Biochemist: The target is a thioredoxin-like fold domain-containing protein from bacteria, and the binder is a nanobody. Residues are numbered sequentially along each chain as shown.
Target sequence: MENIAWTIKMFILKRQPGPGGYTCCGPIGQTSEQIQDLQAAIESATGCQVEVYNVGRFGAEQPPRMVVDLMSTLGIKALPIVIMNDEAVSIGKVTPEPIIAAIKAKLAA
Starting nanobody sequence: QVQLVESGGGLVQVGGSLRLSCVVSGSVGSDYDMGWYRQAPGKRREMVADINTGGGAEYAGSVKGRFTISRDNAKKTSYLQMNNVKPEDTGVYYCRLDGWKYYWGQGTQVTVSS

Modelled complex:
Amino acid sequence: MENIAWTIKMFILKRQPGPGGYTCCGPIGQTSEQIQDLQAAIESATGCQVEVYNVGRFGAEQPPRMVVDLMSTLGIKALPIVIMNDEAVSIGKVTPEPIIAAIKAKLAA
Amino acid sequence: QVQLVESGGGLVQVGGSLRLSCVVSGSVGSDYDMGWYRQAPGKRREMVADINTGGGAEYAGSVKGRFTISRDNAKKTSYLQMNNVKPEDTGVYYCRLDGWKYYWGQGTQVTVSS
């Protein structure tokens, strides 16, 4: 049995550091510290590599169709979206425990 | 294609100062944040400082008032000025670029000695 290091894609909305963040109707998105703490906890507990993507910034690539569809349906409440092997294993969970559990369940399958 | 190279790490005495630099190469566009993260032995990598394109910054509580992040957008470079360093600041310091995708540098060692 090969030891395959799984890559997990986590789609988030990052609150920009410093003044000029989203302040009108409360905070929008997660801080750099919150995102890092979540990523580090997932990587430590699962051994998987987590790639982070910020849907608030447009790159050369478009987000996966699944991410677009979830956000169209649920709005920003869909975030974070955690995708493993082209399947969304977590939607809208902001703490590591349920995300880690979902990843571990998928790894065991 | 996108590469981040940290420099400026080394040995520094308690209470001293050190300046880290991170240079970005490759195509990254014009709208990204830059940050510094550190990992001490036996600990998880943690946020130290983050700065947006316009210079707005935030800091971890443990370094606030002692460390200053800055950037030079023309040089695609971020800087971390570390003042009044403590033994707890010892670790590998990583630069990160936060665009659409997050990219990490290779890390530079900072060792605070008494």
């Amino acid at each position: 049995m090969e030891n395959i290091a799984w890559t997990i894609k986590m789609f988030i909305l990052k609150r920009q550091p410093g003044p000029g963040g989203y302040t009108c109707c409360g905070p929008i998105g997660q801080t750099s510290e919150q995102i890092q703490d979540l990523q580090a906890a997932i990587e430590s507990a699962t051994g998987c590599q987590v790639e982070v993507y910020n849907v608030g910034r447009f790159g050369a690539e478009q987000p996966p169709r699944m991410v677009v569809d979830l956000m169209s349906t649920l709005g920003i409440k869909a975030l974070p979206i955690v995708i493993m092997n082209d399947e969304a294993v977590s939607i809208g969970k902001v703490t590591p425990e349920p995300i880690i559990a979902a990843i571990k369940a998928k790894l065991a399958a | 294609q996108v590469q981040l190279v940290e420099s400026g790490g080394g040995l520094v005495q308690v209470g001293g100062s050190l300046r880290l630099s991170c240079v970005v190469s490759g195509s990254v566009g014009s709208d990204y944040d830059m940050g510094w993260y550190r990992q001490a032995p036996g600990k998880r990598r943690e946020m130290v400082a983050d700065i947006n394109t316009g210079g707005g910054a935030e800091y971890a509580g443990s370094v606030k008032g002692r460390f200053t992040i800055s950037r030079d957008n023309a040089k695609k470079t971020s800087y971390l000025q570390m003042n009044n360093v403590k033994p707890e600041d010892t670790g590998v310091y990583y630069c990160r670029l936060d665009g659409w995708k997050y990219y990490w540098g290779q890390g530079t060692q900072v060792t605070v000695s008494s």
How does the starting design sit?

Structural biologist: Everything here is computed: the poses are models, and each change in binding reflects how a structure prediction model rates that variant's interface, not a measurement. In the model, binder acids Asp31 and Asp33 in CDR1, Asp50 in CDR2 and Asp98 in CDR3 face the target's basic Lys14 and Arg57, with target Pro17 among them. CDR3 runs beside a target strand, where Trp100 and Tyr102 pair backbone to backbone with target Asn54 and Val52. Framework residues Tyr37, Arg44, Arg45 and Met47 rest on helical target residues, including Gln36 and Ala40.

Biochemist: The first round makes three substitutions: glutamine in place of Tyr32, phenylalanine in place of Asp50, and methionine in place of Trp100. What do the old residues do?

Structural biologist: Tyr32, in CDR1, only grazes target Arg57. Asp50 forms a salt bridge with Lys14 and a hydrogen bond with Ser32. Trp100 covers Phe11, Tyr53, Asn54, Val55 and Pro63. With all three changed, predicted affinity decreases sharply, so the starting design remains the working design. The pose shifts, Phe50 finds no steady partner, and Met100 rests on Phe58 and Glu61 instead. Losing a negative charge beside Lys14 probably hurts, though the round can't separate that from the other two changes.

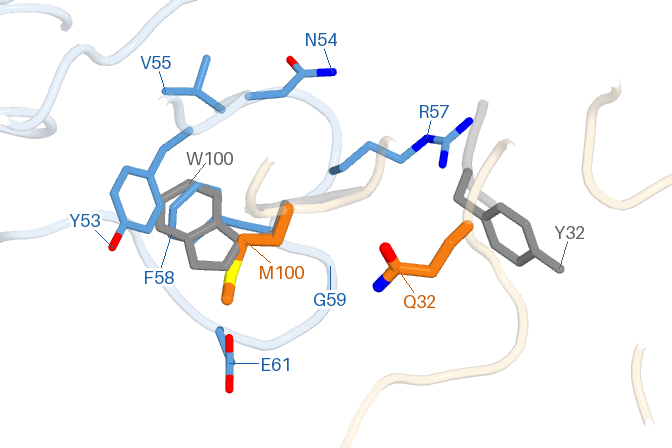
Methionine in place of Trp100 and glutamine in place of Tyr32, with the old side chains gray, the new ones orange and target residues, including Tyr53, Asn54 and Arg57, blue. Only one of the repeated predictions is pictured each time, with dashes for its possible hydrogen bonds; only those that persist from model to model count as bonds in the text.

Biochemist: Next, glutamate in place of Asp33 comes with threonine in place of Tyr102. The first keeps its charge.

Structural biologist: Asp33 bridges Lys14 and Arg57 and touches Pro17; Tyr102 lies against Val52 while pairing with its backbone. The modelled interface deteriorates badly, and the working design stands. The model no longer settles on a dependable placement, so there are no new contacts to read. Glutamate is longer and threonine much smaller than the residue it replaces; either could be at fault.

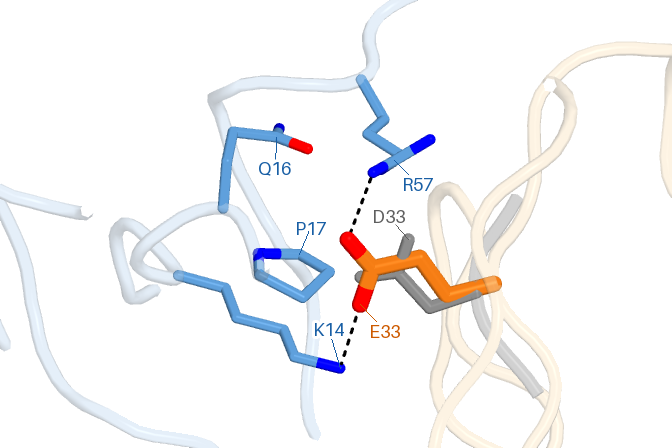
Glutamate in place of Asp33, near target residues Lys14, Gln16, Pro17 and Arg57.

Biochemist: The third round puts isoleucine in place of Asn52, asparagine in place of Arg96, and leucine in place of Trp100.

Structural biologist: Asn52, in CDR2, hydrogen-bonds to the backbone of Pro17, and Arg96, in CDR3, hydrogen-bonds to Gln36. Trp100 has the broad contact already described. This trio ranks far worse than the working design, which is kept. Again the model offers no trustworthy pose. Isoleucine can't replace asparagine's side-chain hydrogen bond, and leucine has no aromatic ring, but their shares of the loss are unknown.

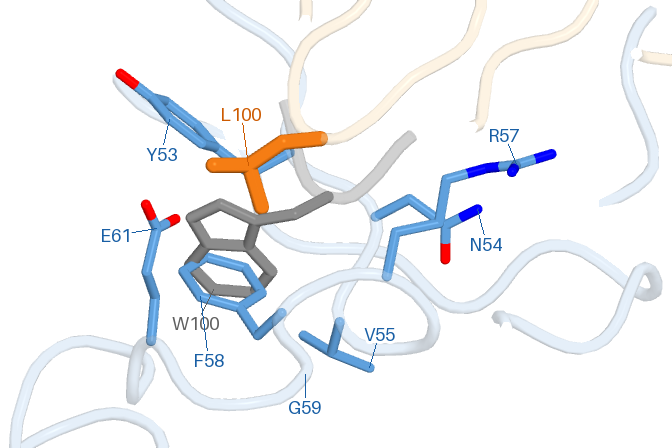
Leucine in place of Trp100, near target residues Tyr53, Asn54, Val55 and Phe58.

Biochemist: Now a single substitution: tyrosine in place of Asp33, the residue between Lys14 and Arg57.

Structural biologist: On its own, it makes predicted binding much weaker, and the working design is unchanged. The placement becomes unreliable, so Tyr33's contacts can't be described. The likely reason is simple: tyrosine is bulky and carries no negative charge to offer two basic residues.

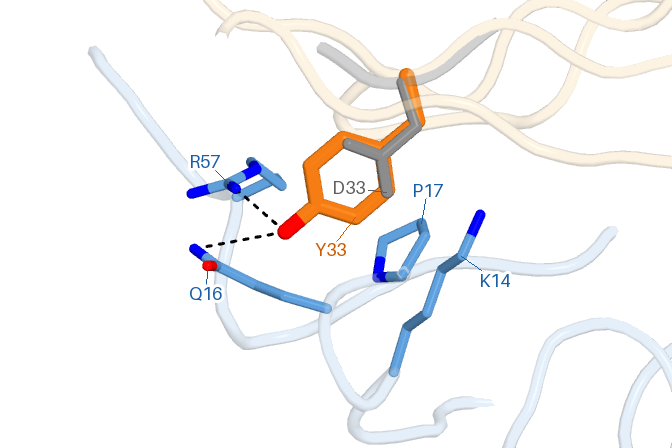
Tyrosine in place of Asp33, near target residues Lys14, Gln16, Pro17 and Arg57.

Biochemist: Round five combines tryptophan in place of Asp33, asparagine in place of Asp50, and valine in place of Trp100. Two acids that reach Lys14 disappear, along with the large ring over Tyr53 and Pro63.

Structural biologist: Predicted affinity drops by a large margin, leaving the working design as it was. No stable arrangement emerges from the model. Removing two negative charges from a basic patch is a plausible cause, but valine's small side chain may contribute too.

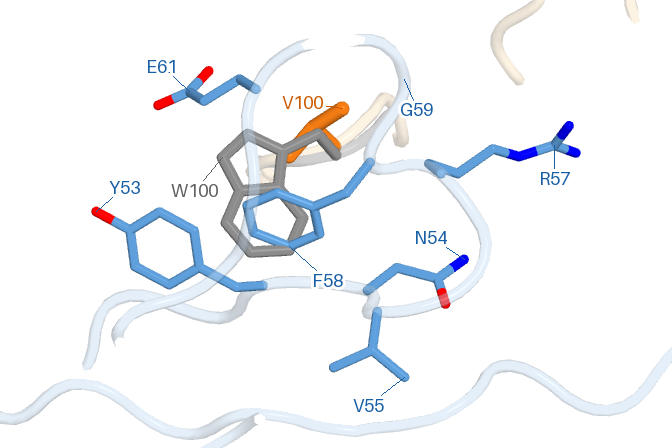
Valine in place of Trp100, near target residues Tyr53, Asn54, Arg57 and Glu61.

Biochemist: What about tyrosine in place of Trp100, alone? The tryptophan touches Phe11, Tyr53, Asn54, Val55 and Pro63.

Structural biologist: This variant ranks better, and it becomes the working design. Tyr100 keeps the backbone pairing with Asn54 and the contacts with Tyr53 and Pro63, gives up Phe11 and Val55, and adds Arg57 and Glu61. A smaller aromatic side chain seems to suit this mixed patch. The gain comes even though binder Arg96 now lies near Lys14, a pairing of like charges.

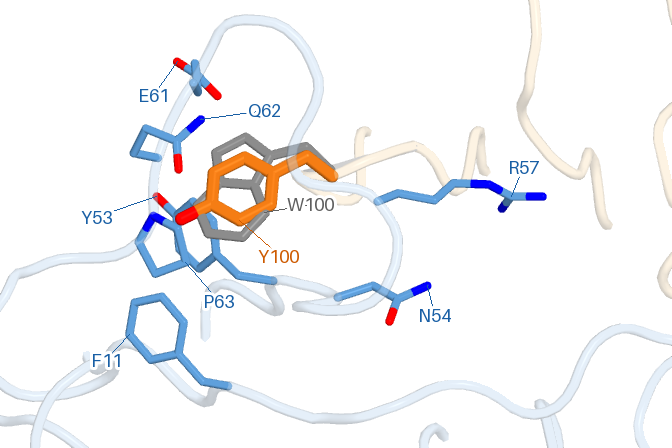
Tyrosine in place of Trp100, near target residues Phe11, Tyr53, Asn54, Arg57 and Pro63.

Biochemist: From there, proline replaces Asp33 and arginine replaces the new Tyr100. The arginine would sit near target Glu61.

Structural biologist: It does form a salt bridge with Glu61, yet the modelled interface is far poorer, so neither substitution is carried forward. Arg100 also touches Phe58 but loses tyrosine's contacts with Tyr53 and Pro63. Pro33 merely rests on Arg57, and neighbouring Asp31 loses its own bonds to that residue. One new salt bridge probably can't repay the lost acid and aromatic ring, though the two changes remain entangled.

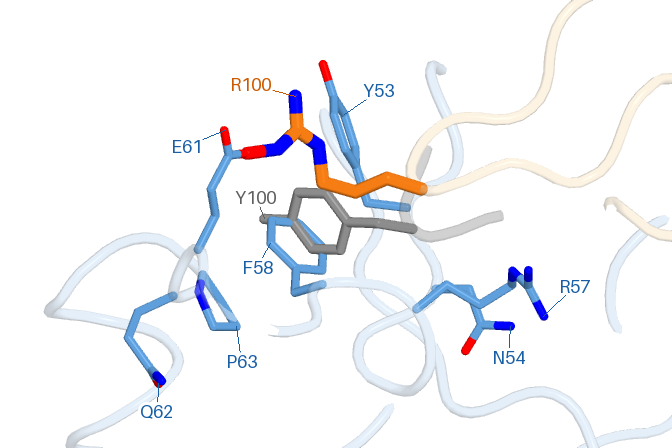
Arginine in place of Tyr100, near target residues Tyr53, Asn54, Phe58, Glu61 and Pro63.

Biochemist: Round eight moves to the start of CDR1, with aspartate in place of Gly29 and threonine in place of Ser30. Neither old residue has a steady contact.

Structural biologist: With this pair, predicted binding is stronger, and both substitutions enter the working design. The side chain of Asp29 hydrogen-bonds to the backbone of Ala60, and Thr30 rests on Phe58. Asp31 loses its bonds to Arg57 in this pose, so the gain isn't free. Extending CDR1's reach to the 58 to 60 loop may account for it, but credit belongs to the pair.

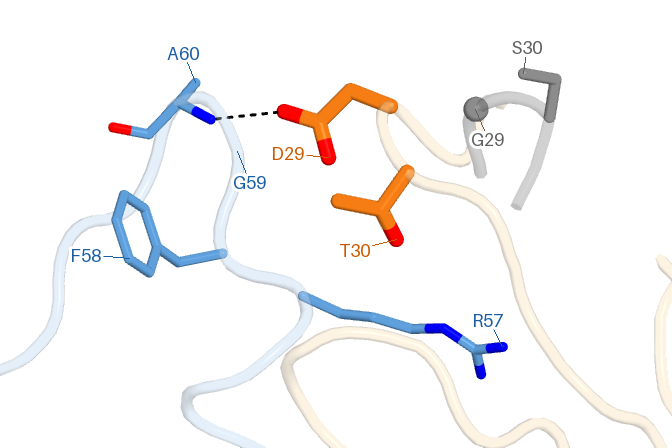
Threonine in place of Ser30 and aspartate in place of Gly29, with the old binder laid onto the new pose, near target residues Arg57, Phe58, Gly59 and Ala60.

Biochemist: Next come phenylalanine in place of Thr30 and aspartate in place of Tyr32. Thr30 touches Phe58, while Tyr32 still only brushes Arg57.

Structural biologist: Predicted affinity falls steeply, and the working design keeps Thr30 and Tyr32. Asp32 does gain a salt bridge with Arg57, and Asp31 regains one. But Phe30 has no steady contact, Asp29 loses Ala60, and Asp33 loses its salt bridge with Arg57. The extra acid may simply redistribute the existing charge contacts; that alone doesn't fully explain so large a drop.

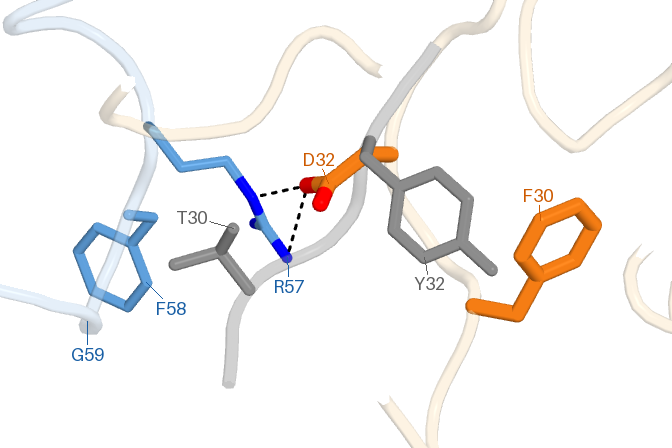
Aspartate in place of Tyr32 and phenylalanine in place of Thr30, near target residues Arg57, Phe58 and Gly59.

Biochemist: Consider arginine in place of Asp98, alone. This CDR3 aspartate has a salt bridge with Lys14, and its backbone bonds to Arg57.

Structural biologist: The design ranks far worse, and Asp98 stays. Arg98 keeps the backbone bond and gains a hydrogen bond to Ser32, but its positive charge now lies near Lys14, and Asp33 loses its own salt bridge there. Repulsion between like charges is the natural inference.

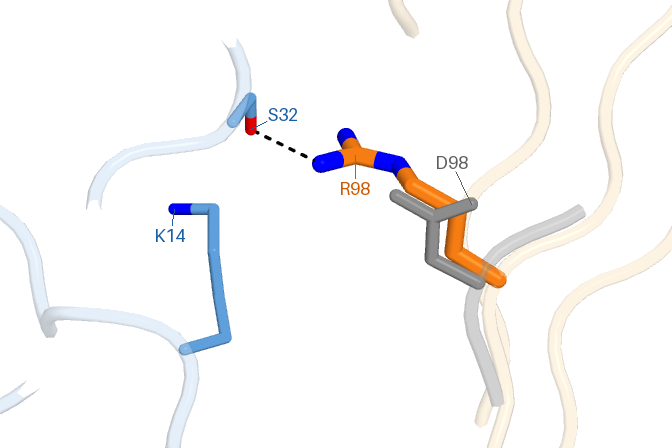
Arginine in place of Asp98, near target residues Lys14 and Ser32.

Biochemist: Another trio: valine in place of Thr30, phenylalanine in place of Tyr32, and glycine in place of Lys101. That lysine, in CDR3, pairs with Glu51 and lies along Tyr53.

Structural biologist: The modelled interface deteriorates heavily, so the working design is retained. Gly101 scarcely meets Val52 and Tyr53, Val30 loses Phe58, and Phe32 only grazes Arg57, as tyrosine did. Nearby, Tyr102 loses its backbone pairing with Val52. Glycine has no side chain or charge for Glu51, a likely part of the loss, though the round doesn't isolate it.

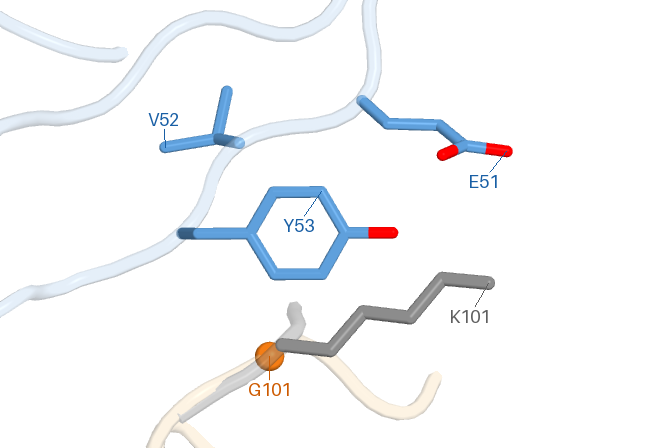
Glycine in place of Lys101, near target residues Glu51, Val52 and Tyr53.

Biochemist: Round twelve puts leucine in place of Gly99, arginine in place of Tyr100, and leucine in place of Tyr102. What does Tyr100 touch by now?

Structural biologist: It reaches Tyr53, Asn54, Arg57, Phe58, Glu61 and Pro63, and its side chain hydrogen-bonds to the backbone of Gln62. Gly99 barely meets the target, and Tyr102 still lies on Val52. Together, the substitutions rank worse, a plain loss rather than a collapse, and the working design holds. Leu102 keeps its predecessor's contacts, and Leu99 adds nothing. Arg100 again pairs with Glu61 but covers less surface, so the missing aromatic ring is a reasonable suspect.

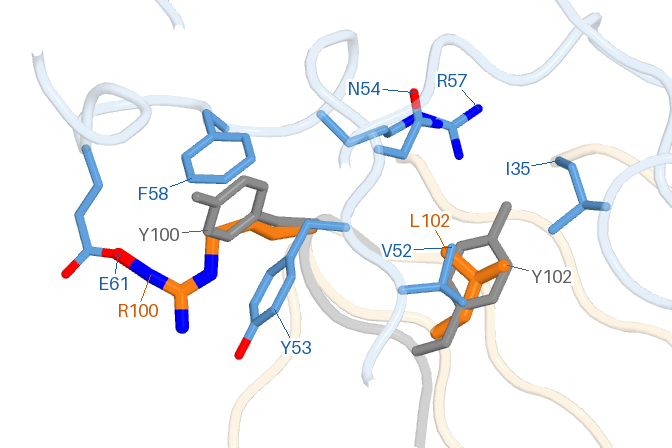
Arginine in place of Tyr100 and leucine in place of Tyr102, near target residues Val52, Asn54, Phe58 and Glu61.

Biochemist: Now isoleucine in place of Val28, serine in place of Thr53, and phenylalanine in place of Tyr102. The first two positions, in CDR1 and CDR2, have no steady target contact.

Structural biologist: Predicted binding gets stronger, and all three join the working design. Ile28 and Ser53 still touch nothing steadily. Phe102 keeps the backbone pairing and packing at Val52 and adds Asn54, while Asp31 regains its salt bridge with Arg57. A less polar ring may suit Val52, but the trio shares the credit.

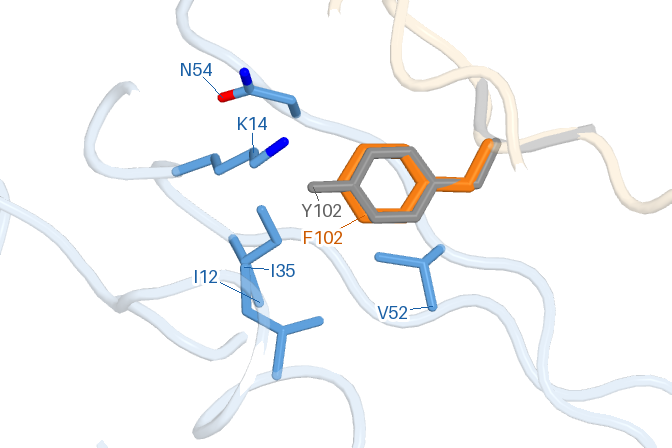
Phenylalanine in place of Tyr102, near target residues Ile12, Ile35, Val52 and Asn54.

Biochemist: If losing a hydroxyl is tolerable there, what about phenylalanine in place of Tyr100? This tyrosine has the Gln62 hydrogen bond.

Structural biologist: Predicted affinity is essentially unchanged, so the working design keeps tyrosine. Phe100 touches the same seven side-chain neighbours, from Tyr53 to Pro63. It loses the bond to Gln62 but gains a backbone one with Arg57. The ring seems to matter more than the hydroxyl.

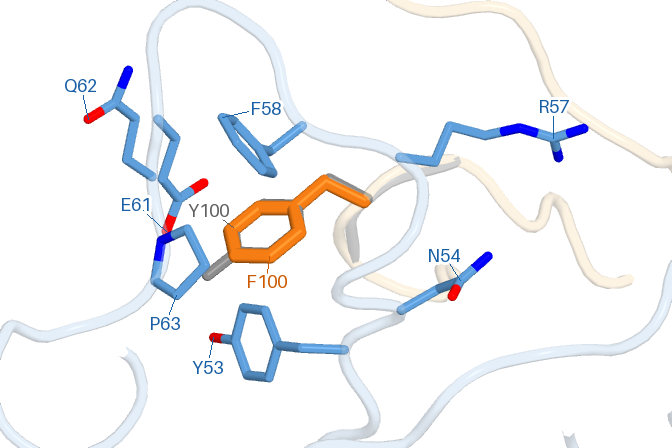
Phenylalanine in place of Tyr100, near target residues Tyr53, Asn54, Phe58, Gln62 and Pro63.

Biochemist: Next, methionine replaces Gly56 in CDR2, which just skims Pro17 and Gly18, and glutamate replaces Phe102 over Val52 and Asn54.

Structural biologist: The pair ranks much worse, and the working design is untouched. Met56 does settle on Pro17, and Glu102 bonds to Gln39 and the backbone of Val52. However, Asn52 loses Pro17, and Asp31 loses Arg57. Glu102 also puts a negative charge against Glu51, a plausible problem, but methionine's effect can't be separated.

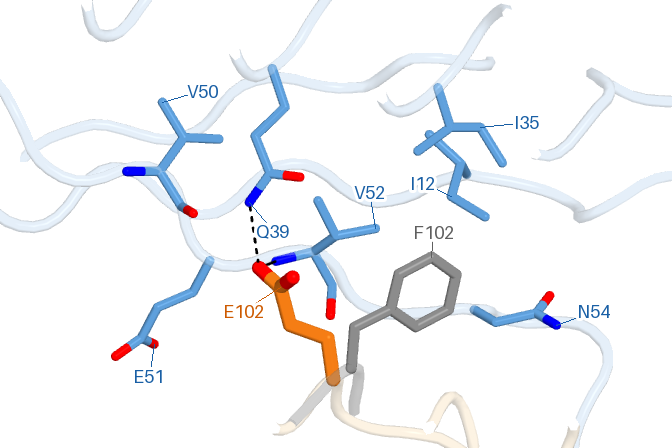
Glutamate in place of Phe102, near target residues Gln39, Glu51, Val52 and Asn54.

Biochemist: Then isoleucine in place of Asp31, glycine in place of Ala57, and glycine in place of Tyr100. Asp31 pairs with Arg57, and Ala57 hardly meets Gly18.

Structural biologist: The modelled interface is plainly worse, so none is adopted. Ile31 has no steady contact, Gly57 remains marginal, and Gly100 keeps only its backbone bond with Asn54. Asp98 also loses its salt bridge with Lys14. Removing both a charge and an aromatic ring fits the decline, without showing which counts more.

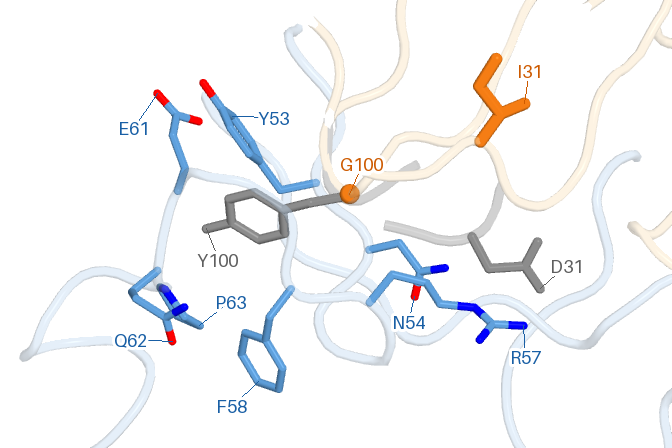
Glycine in place of Tyr100 and isoleucine in place of Asp31, near target residues Tyr53, Asn54, Arg57, Phe58 and Glu61.

Biochemist: Which design leads overall?

Structural biologist: The one from round thirteen, with Ile28, Asp29, Thr30, Ser53, Tyr100 and Phe102. It ranks far better than the starting design, with a confidently modelled interface, though real binding is untested.
Final nanobody sequence: QVQLVESGGGLVQVGGSLRLSCVVSGSIDTDYDMGWYRQAPGKRREMVADINSGGGAEYAGSVKGRFTISRDNAKKTSYLQMNNVKPEDTGVYYCRLDGYKFYWGQGTQVTVSS

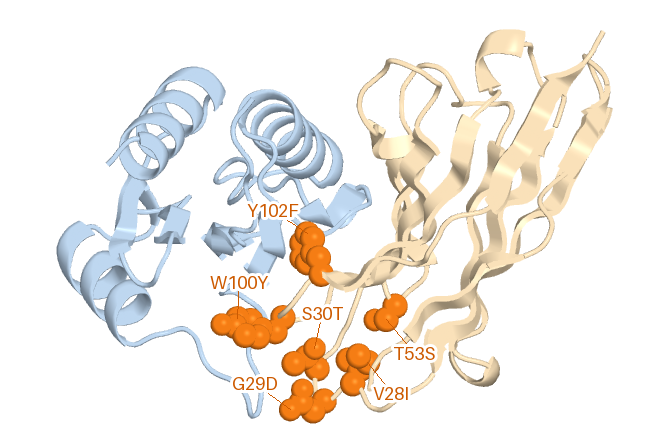
The whole final complex, with the target pale blue, the binder pale orange and the side chains that differ from the start shown as orange spheres.

Biochemist: So what does this target want from a binder?

Structural biologist: The predictions favor acids facing Lys14 and Arg57. Asp33 and Asp98 have the clearest support, since tyrosine at 33 and arginine at 98 each cause a large loss alone. Asp50 probably belongs with them, but it changes only in company. At 100, they favor a tyrosine- or phenylalanine-sized ring over the patch from Tyr53 to Pro63; tryptophan ranks lower, and the non-aromatic replacements all fall in mixed rounds.

Biochemist: And the rest of the interface?

Structural biologist: At 102, a flat, greasy phenylalanine looks suitable beside Val52, while glutamate is a poor prospect; both readings come from combined changes. Keeping Lys101 opposite Glu51 is sensible on the same cautious terms. Asp29 and Thr30 work as a pair near Ala60 and Phe58, and larger or greasier residues at 30 appear only in losing combinations. Above all, avoid positive charge beside Lys14, and don't expect one new salt bridge to make up for a lost aromatic surface.